Biochemist: The target is a heme-binding protein from Gammaproteobacteria: MTSKLHNYVMALFFIFLSTTACAQEDESLMTYDLATRAMEAAEAYAREQGWNVTILITDQNNSVVMVRRLDGAGARTWDFATAKALAVNETGLSSGEYGRRILAQEIEEVEGAVTFAGGVPVFVNGQRIGAIATSGVRANQDEEVSIAGAETIGSTSSN

The starting binder is a nanobody, numbered sequentially along its chain: EVQLVESGGGLVQPGGSLRLSCAASGYTSSIHVMGWYRQAPGKGREFVAAIDRSGKTNYADSVKGRFTISRDNSKNTVYLQMNSLRAEDTAVYYCAALTTRRPADPYWGQGTQVTVSS

A model of the two together, with the target as the first chain:
């Protein structure tokens, strides 16, 4: 009566591992203070380049924390920035990487997202706390603005 | 609407090299990602490489280190430099592009045949 009882004990251990994730999903990890620091750096970078953009910052649940639409940013820049942030928050990838992986058929399409650069994740200690997305200039330039903001408070990669 | 035209396919010996080109025309300002797929006889179409406007790239594991995707600085043309070619690289190679209007539904070229055989 020894090997079968041992197997039951091992099976019971696997049942106890799933208890705590739900409580953290209610709180925004992209705090107002973090978003303010990131937004100030992103805006400063865009102004230094002479770029008129919308900069949008969300938390990990795709809820908007802060937006700045600079004078001269086109009418559709809000919508594009929102769609870039959606790609980031649904996939954990930059919107540019999302587009490359969509072409590669490695991931499923996110309805409402776009496949061009300008949105980046923000990671702190391996945890994605939200997204920064920029729209108003070329997609790679939008991404430069977003990276400039993200790197003041975290990293654009999980590693 | 976008049209993609591949060129540069052909017959090559194992260990040899080829360079494929894909020229895009039409509403090319909407193109954000371009890439290459291939389809061997009797197999499904498989991803080879992708490049975006910023020059960032993705490669299939089977071609890393041997193939290089690049963009022409004059825009709207991408290249696939294929080195150290093997018999299993034999396929029809297709250019693909994603656009603002079709963010997950690529435009496809007609394909160019690459045959690696002694």
């Amino acid at each position: 009566m020894t090997s079968k009882l041992h197997n039951y004990v091992m099976a019971l251990f696997f049942i106890f591992l799933s208890t705590t994730a739900c409580a953290q999903e209610d709180e925004s990890l992209m705090t107002y203070d973090l978003a303010t620091r990131a937004m100030e750096a992103a805006e400063a970078y865009a102004r230094e380049q002479g770029w008129n953009v919308t900069i949008l910052i969300t938390d990990q649940n795709n809820s908007v924390v802060m937006v700045r639409r600079l004078d001269g940013a086109g009418a559709r820049t809000w919508d594009f920035a929102t769609a870039k942030a959606l790609a980031v928050n649904e996939t954990g990838l930059s919107s540019g990487e999302y587009g490359r992986r969509i072409l590669a058929q490695e991931i499923e399409e996110v309805e409402g997202a776009v496949t061009f650069a300008g949105g980046v994740p923000v990671f702190v200690n391996g945890q994605r706390i939200g997204a920064i997305a920029t729209s108003g200039v070329r997609a790679n330039q939008d991404e430069e603005v977003s990276i400039a903001g993200a790197e003041t408070i975290g990293s654009t990669s999980s590693n | 609407e976008v049209q993609l035209v591949e060129s540069g396919g052909g017959l090559v010996q194992p260990g040899g090299s080829l360079r494929l080109s894909c020229a895009a025309s039409g509403y090319t300002s909407s193109i954000h990602v371009m890439g290459w797929y291939r389809q061997a006889p009797g197999k499904g179409r498989e991803f080879v490489a992708a490049i975006d406007r910023s020059g960032k790239t993705n490669y299939a594991d089977s071609v890393k280190g041997r193939f290089t995707i690049s963009r022409d600085n004059s825009k709207n043309t991408v290249y696939l430099q294929m080195n150290s070619l093997r018999a299993e690289d034999t396929a029809v190679y297709y250019c693909a592009a994603l656009t603002t209007r079709r963010p997950a539904d690529p435009y496809w070229g007609q394909g160019t045949q690459v045959t690696v055989s002694s």

Where does it sit?

Structural biologist: Mainly on the target helix bearing Arg100 and Leu103, and on loop residues such as Glu109, Thr115 and Phe116. All structures and binding effects here are predictions, with no binder made or tested.

Biochemist: Does p.Gly35Phe, in CDR1, strengthen binding?

Structural biologist: No, predicted binding gets weaker. Gly35 only grazes target Leu103, and with phenylalanine no reliable pose emerges. There is probably no room for a ring.

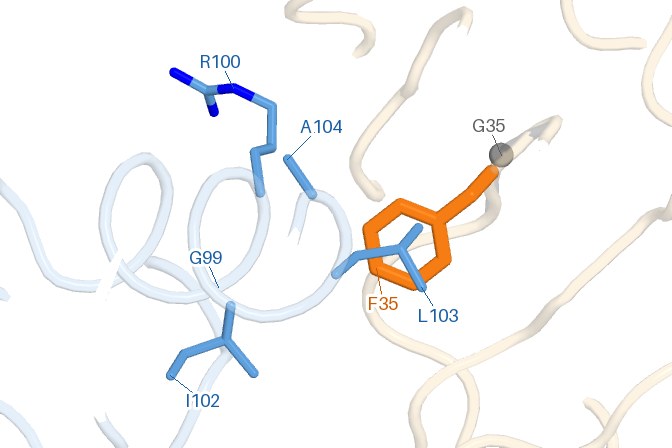
The p.Gly35Phe variant laid onto the earlier pose near target Leu103, with the old side chain gray, the new orange and target residues blue. The close-ups each come from a single predicted structure, whose polar contacts are dashed; the text follows the consensus of the predictions, so the two can differ.

Biochemist: Does p.Asp52Ser, in CDR2, outperform the running best?

Structural biologist: No, it is predicted to underperform. Asp52 lies against target Arg100 and forms a salt bridge with it. Neutral serine cannot supply that pairing, which may be why the pose becomes uncertain.

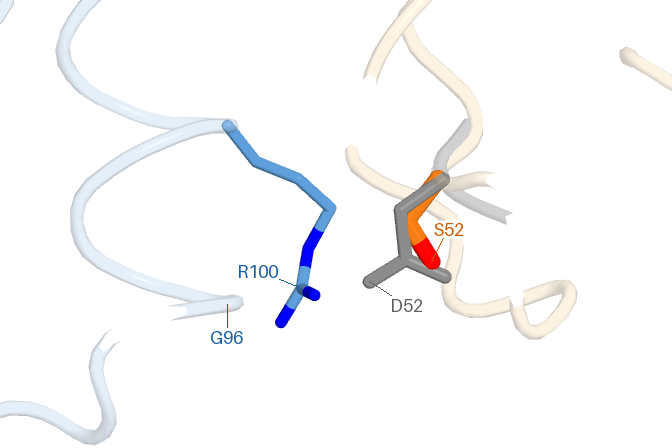
The p.Asp52Ser variant laid onto the earlier pose, with target Gly96 and Arg100.

Biochemist: Would p.Asn58Thr, also in CDR2, make a stronger or weaker candidate?

Structural biologist: Neither; it seems equivalent in the predictions. Asn58 hydrogen-bonds to target Glu97 and Arg100, whereas threonine only brushes Arg100 and Glu106. The contacts don't explain why that costs so little.

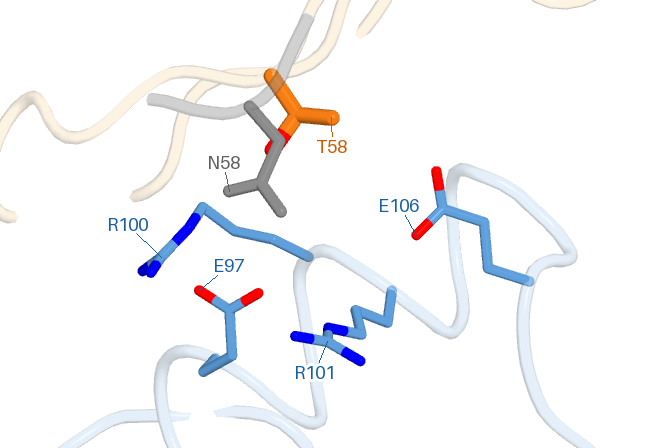
Close-up of p.Asn58Thr with target Glu97, Arg100 and Glu106.

Biochemist: Can p.Pro103Asn, in CDR3, out-bind the running best?

Structural biologist: No, it is expected to fall short. Pro103 rests on target Thr115 and hydrogen-bonds to it through the backbone. Asparagine yields no dependable pose, perhaps because the loop needs proline's rigidity.

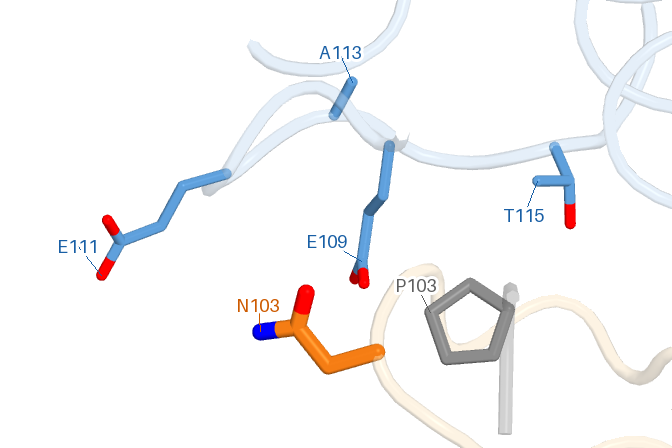
The p.Pro103Asn variant laid onto the earlier pose, with target Glu109 and Thr115.

Biochemist: Would p.Lys56Asn, in CDR2, bind more weakly or more strongly?

Structural biologist: Far more strongly, by prediction, and it becomes the running best. Asparagine gives up lysine's salt bridge to target Glu143 but still lies against Arg100. Binder Ser54 now hydrogen-bonds to Glu143, while binder Tyr37 loses contact with target Gln105. Removing a positive charge beside Arg100 plausibly outweighs the lost bridge.

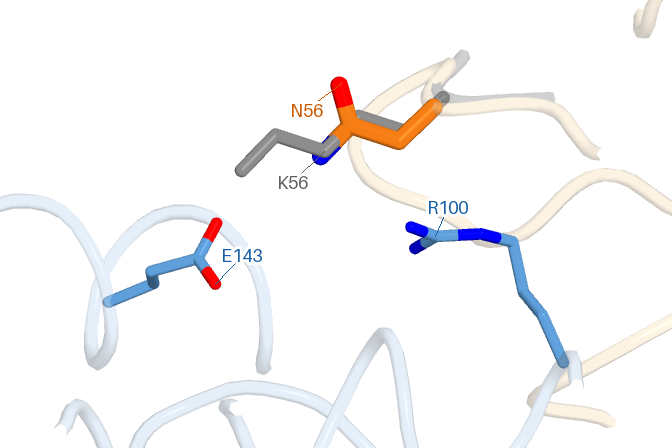
Close-up of p.Lys56Asn with target Arg100 and Glu143.

Biochemist: Does neighboring p.Ser54Asp strengthen binding?

Structural biologist: No, computed binding gets much weaker, and no trustworthy pose remains. The serine hydroxyl hydrogen-bonds to target Glu143, so aspartate likely sets two negative charges against each other.

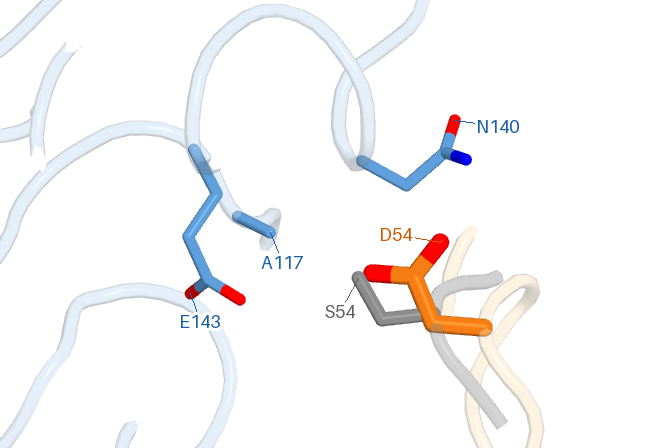
Close-up of p.Ser54Asp with target Asn140 and Glu143.

Biochemist: Does p.Asn56His outperform the running best?

Structural biologist: No, they are predicted to perform alike, so Asn56 stays. Histidine leans on target Arg100 just as asparagine does, suggesting that a modest, mostly neutral polar side chain suffices.

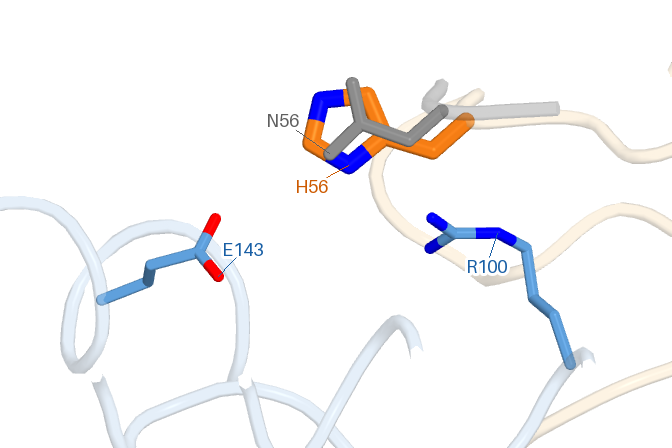
Close-up of p.Asn56His with target Arg100 and Glu143.

Biochemist: Would p.Asn56Trp be a stronger or weaker candidate?

Structural biologist: Much weaker, the predictions suggest. Asparagine fits against target Arg100, but with tryptophan the binder finds no convincing placement. The double ring is probably too big for that spot.

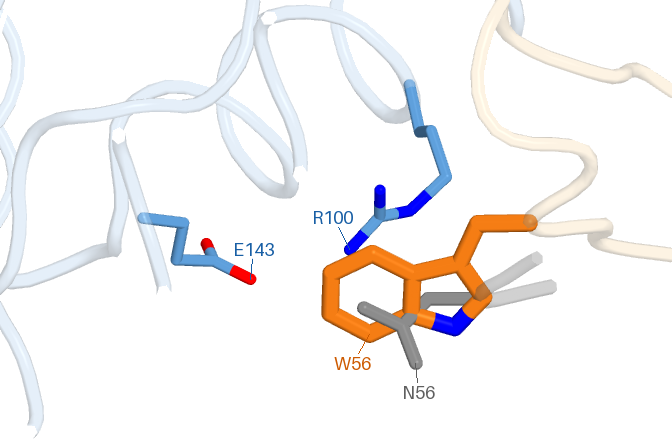
Close-up of p.Asn56Trp with target Arg100 and Glu143.

Biochemist: Can p.Leu98Phe, in CDR3, out-bind the running best?

Structural biologist: No, it is predicted to fall far short. Leu98 nestles against target Ile102, Leu103 and Thr115, and phenylalanine leaves the pose unresolved. Both are hydrophobic, so this patch seems selective about size and shape.

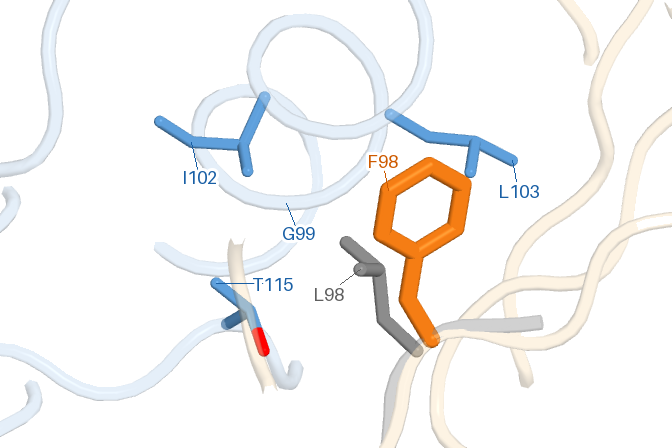
The p.Leu98Phe variant laid onto the earlier pose, with target Ile102, Leu103 and Thr115.

Biochemist: Would p.Ala104Asp, further along CDR3, bind more weakly or more strongly?

Structural biologist: Much more weakly, going by the modelling. The binder's Ala104 sits against target Glu109, and aspartate gives no reliable pose. A larger side chain may fit poorly, and like charges could add to the trouble.

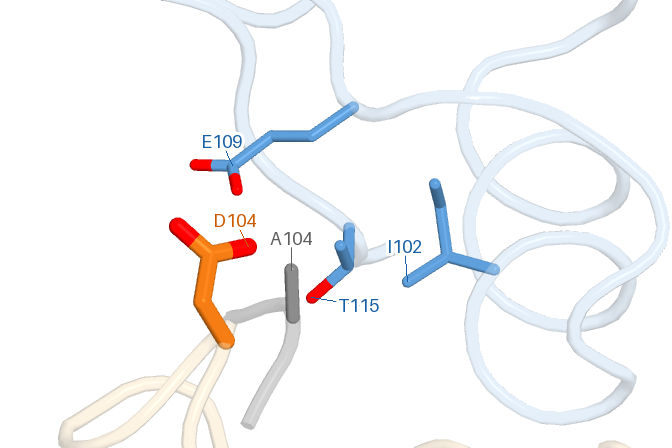
Close-up of p.Ala104Asp with target Ile102, Glu109 and Thr115.

Biochemist: Does p.Pro103Ser strengthen binding?

Structural biologist: No, predicted binding gets far weaker. Proline's backbone hydrogen bond to target Thr115 disappears, serine makes no lasting contact, and the binder shifts. Its His32 picks up Thr115 and its Tyr37 settles against target Leu103. However, binder Val33 leaves target Gly99, and binder Ser54 and Asn58 lose their hydrogen bonds to Glu143 and Glu97. Again, proline seems to hold the loop's shape.

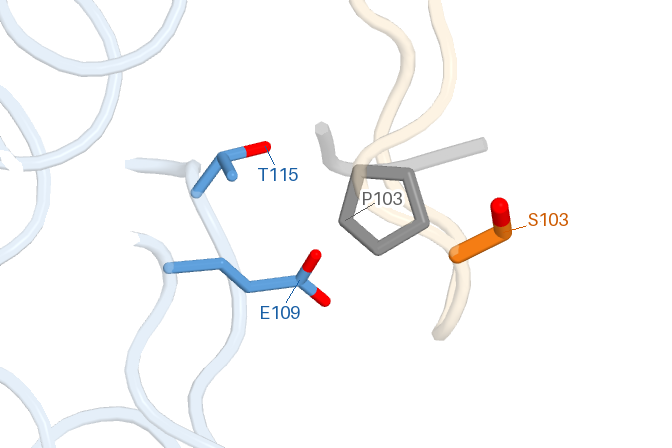
Close-up of p.Pro103Ser with target Glu109 and Thr115.

Biochemist: Does p.Ala104Lys outperform the running best?

Structural biologist: No, it is expected to underperform by a wide margin. Lysine could in principle pair with target Glu109, which alanine touches, yet no credible pose appears. With both charges faring poorly, size may matter more than sign.

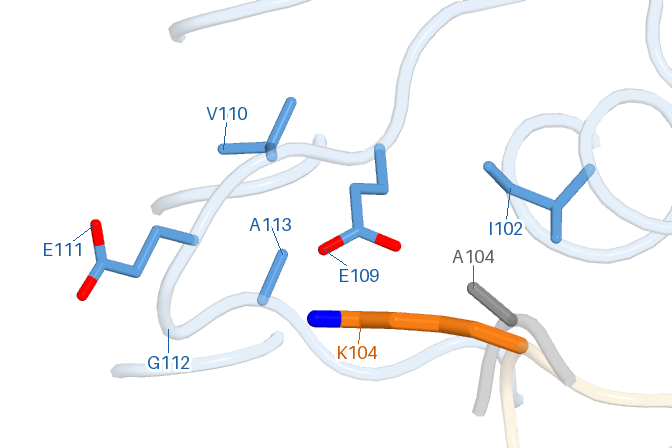
Close-up of p.Ala104Lys with target Ile102, Glu109 and Gly112.

Biochemist: Would p.Ser54Thr be a stronger or weaker candidate?

Structural biologist: Stronger, by prediction, and it takes over as the running best. Serine's hydrogen bond to target Glu143 gives way to threonine fitting against Asn140. The extra methyl group probably improves the fit without bringing a charge near Glu143.

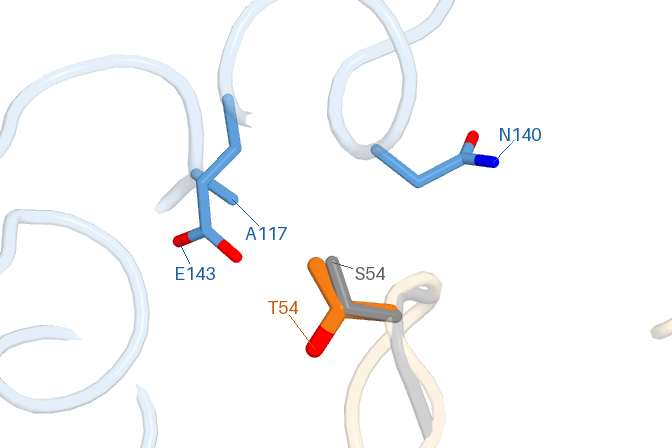
Close-up of p.Ser54Thr with target Asn140 and Glu143.

Biochemist: Can p.Ala104Arg out-bind the running best?

Structural biologist: No, its computed binding falls far short. Arginine keeps alanine's contact with target Glu109 and even adds a salt bridge, but binder Pro103 loses its backbone hydrogen bond to target Thr115. As with aspartate and lysine, the larger side chain may disturb how the loop sits.

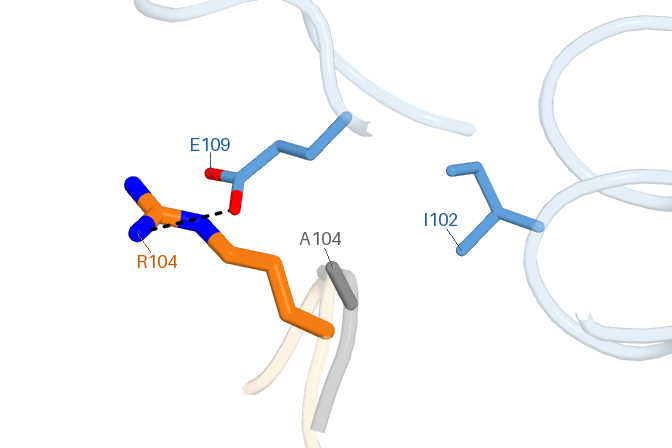
Close-up of p.Ala104Arg with target Ile102 and Glu109.

Biochemist: Would p.Ala96Asp, at the base of CDR3, bind more weakly or more strongly?

Structural biologist: Far more weakly, the predictions say. Ala96 only skims target Leu103, and aspartate leaves no well-defined pose. Burying a charge beside that hydrophobic side chain is probably costly.

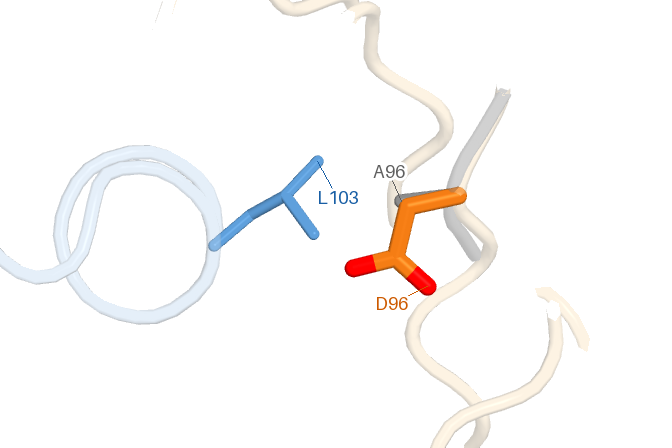
The p.Ala96Asp variant laid onto the earlier pose, with target Leu103.

Biochemist: Does p.Arg53Leu, in CDR2, strengthen binding?

Structural biologist: Yes, it strengthens predicted binding and becomes the running best. Arginine only grazes target Asn140, while leucine lightly touches Arg138, Ala139 and Asn140. Such faint contacts explain little, though shedding a positive charge near target Arg138 may help.

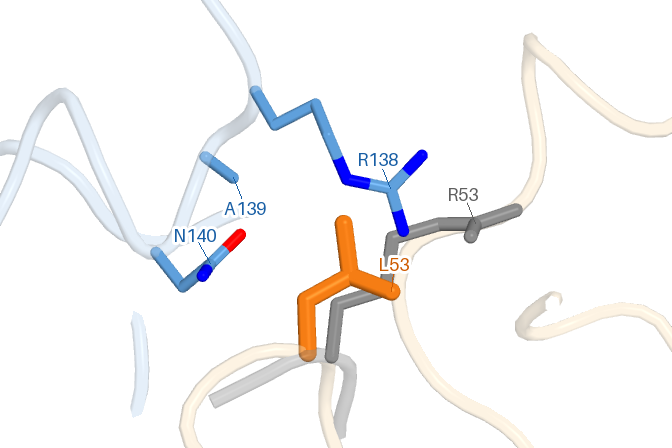
Close-up of p.Arg53Leu with target Arg138, Ala139 and Asn140.

Biochemist: Does p.Asn58Ser outperform the running best?

Structural biologist: No, it is predicted to underperform. Serine keeps a hydrogen bond to target Arg100 but loses asparagine's close fit against it and the bond to Glu97. Binder Tyr37 also loses its hydrogen bond to the backbone of target Ala104. Since threonine ties in an earlier background without asparagine's bonds, serine may simply be too small, though that is uncertain.

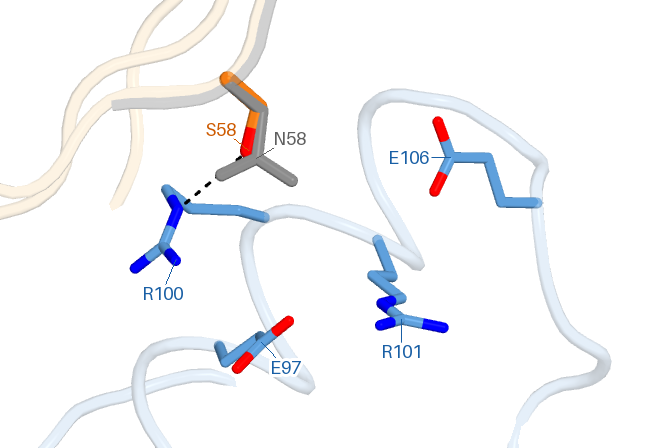
Close-up of p.Asn58Ser with target Glu97, Arg100 and Glu106.

Biochemist: Which design comes out best overall?

Structural biologist: The one carrying the substitutions p.Lys56Asn, p.Ser54Thr and p.Arg53Leu, all in CDR2. It is predicted to bind far better than the start, with a confidently modelled interface. Its sequence is: EVQLVESGGGLVQPGGSLRLSCAASGYTSSIHVMGWYRQAPGKGREFVAAIDLTGNTNYADSVKGRFTISRDNSKNTVYLQMNSLRAEDTAVYYCAALTTRRPADPYWGQGTQVTVSS

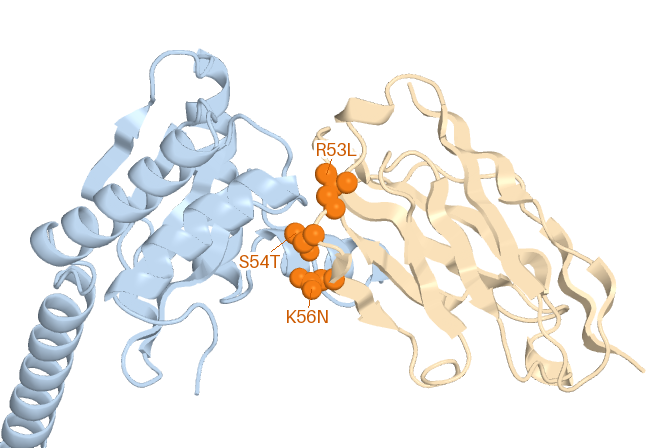
The final complex, with the target pale blue, the binder pale orange and the side chains that differ from the start as orange spheres.

Biochemist: So what does this target want from a binder?

Structural biologist: The predictions favor surrounding target Arg100 with an acidic residue at binder position 52, a modest polar one such as asparagine or histidine at 56, and asparagine at 58, where threonine also seems tolerated. Nearby, they prefer uncharged Leu53 and Thr54 facing the target around Asn140.

Target Leu103 is met by the binder's hydrophobic Val33, Leu98 and Pro106, with small Gly35 and Ala96 close by. Framework Tyr37 hydrogen-bonds to the target backbone at Leu103 and Ala104, and Phe47 rests on the latter. Binder His32 and Thr100 cover target Phe116. In CDR3, the predictions favor keeping rigid Pro103 and compact Ala104, whose backbone hydrogen-bonds to target Glu109 in the final design.

They disfavor bulky aromatics at binder positions 35, 56 and 98, aspartate at 54 or 96, serine at 52 or 58, positive charge at 53 or 56, and larger, charged side chains at 104, even one that makes a salt bridge.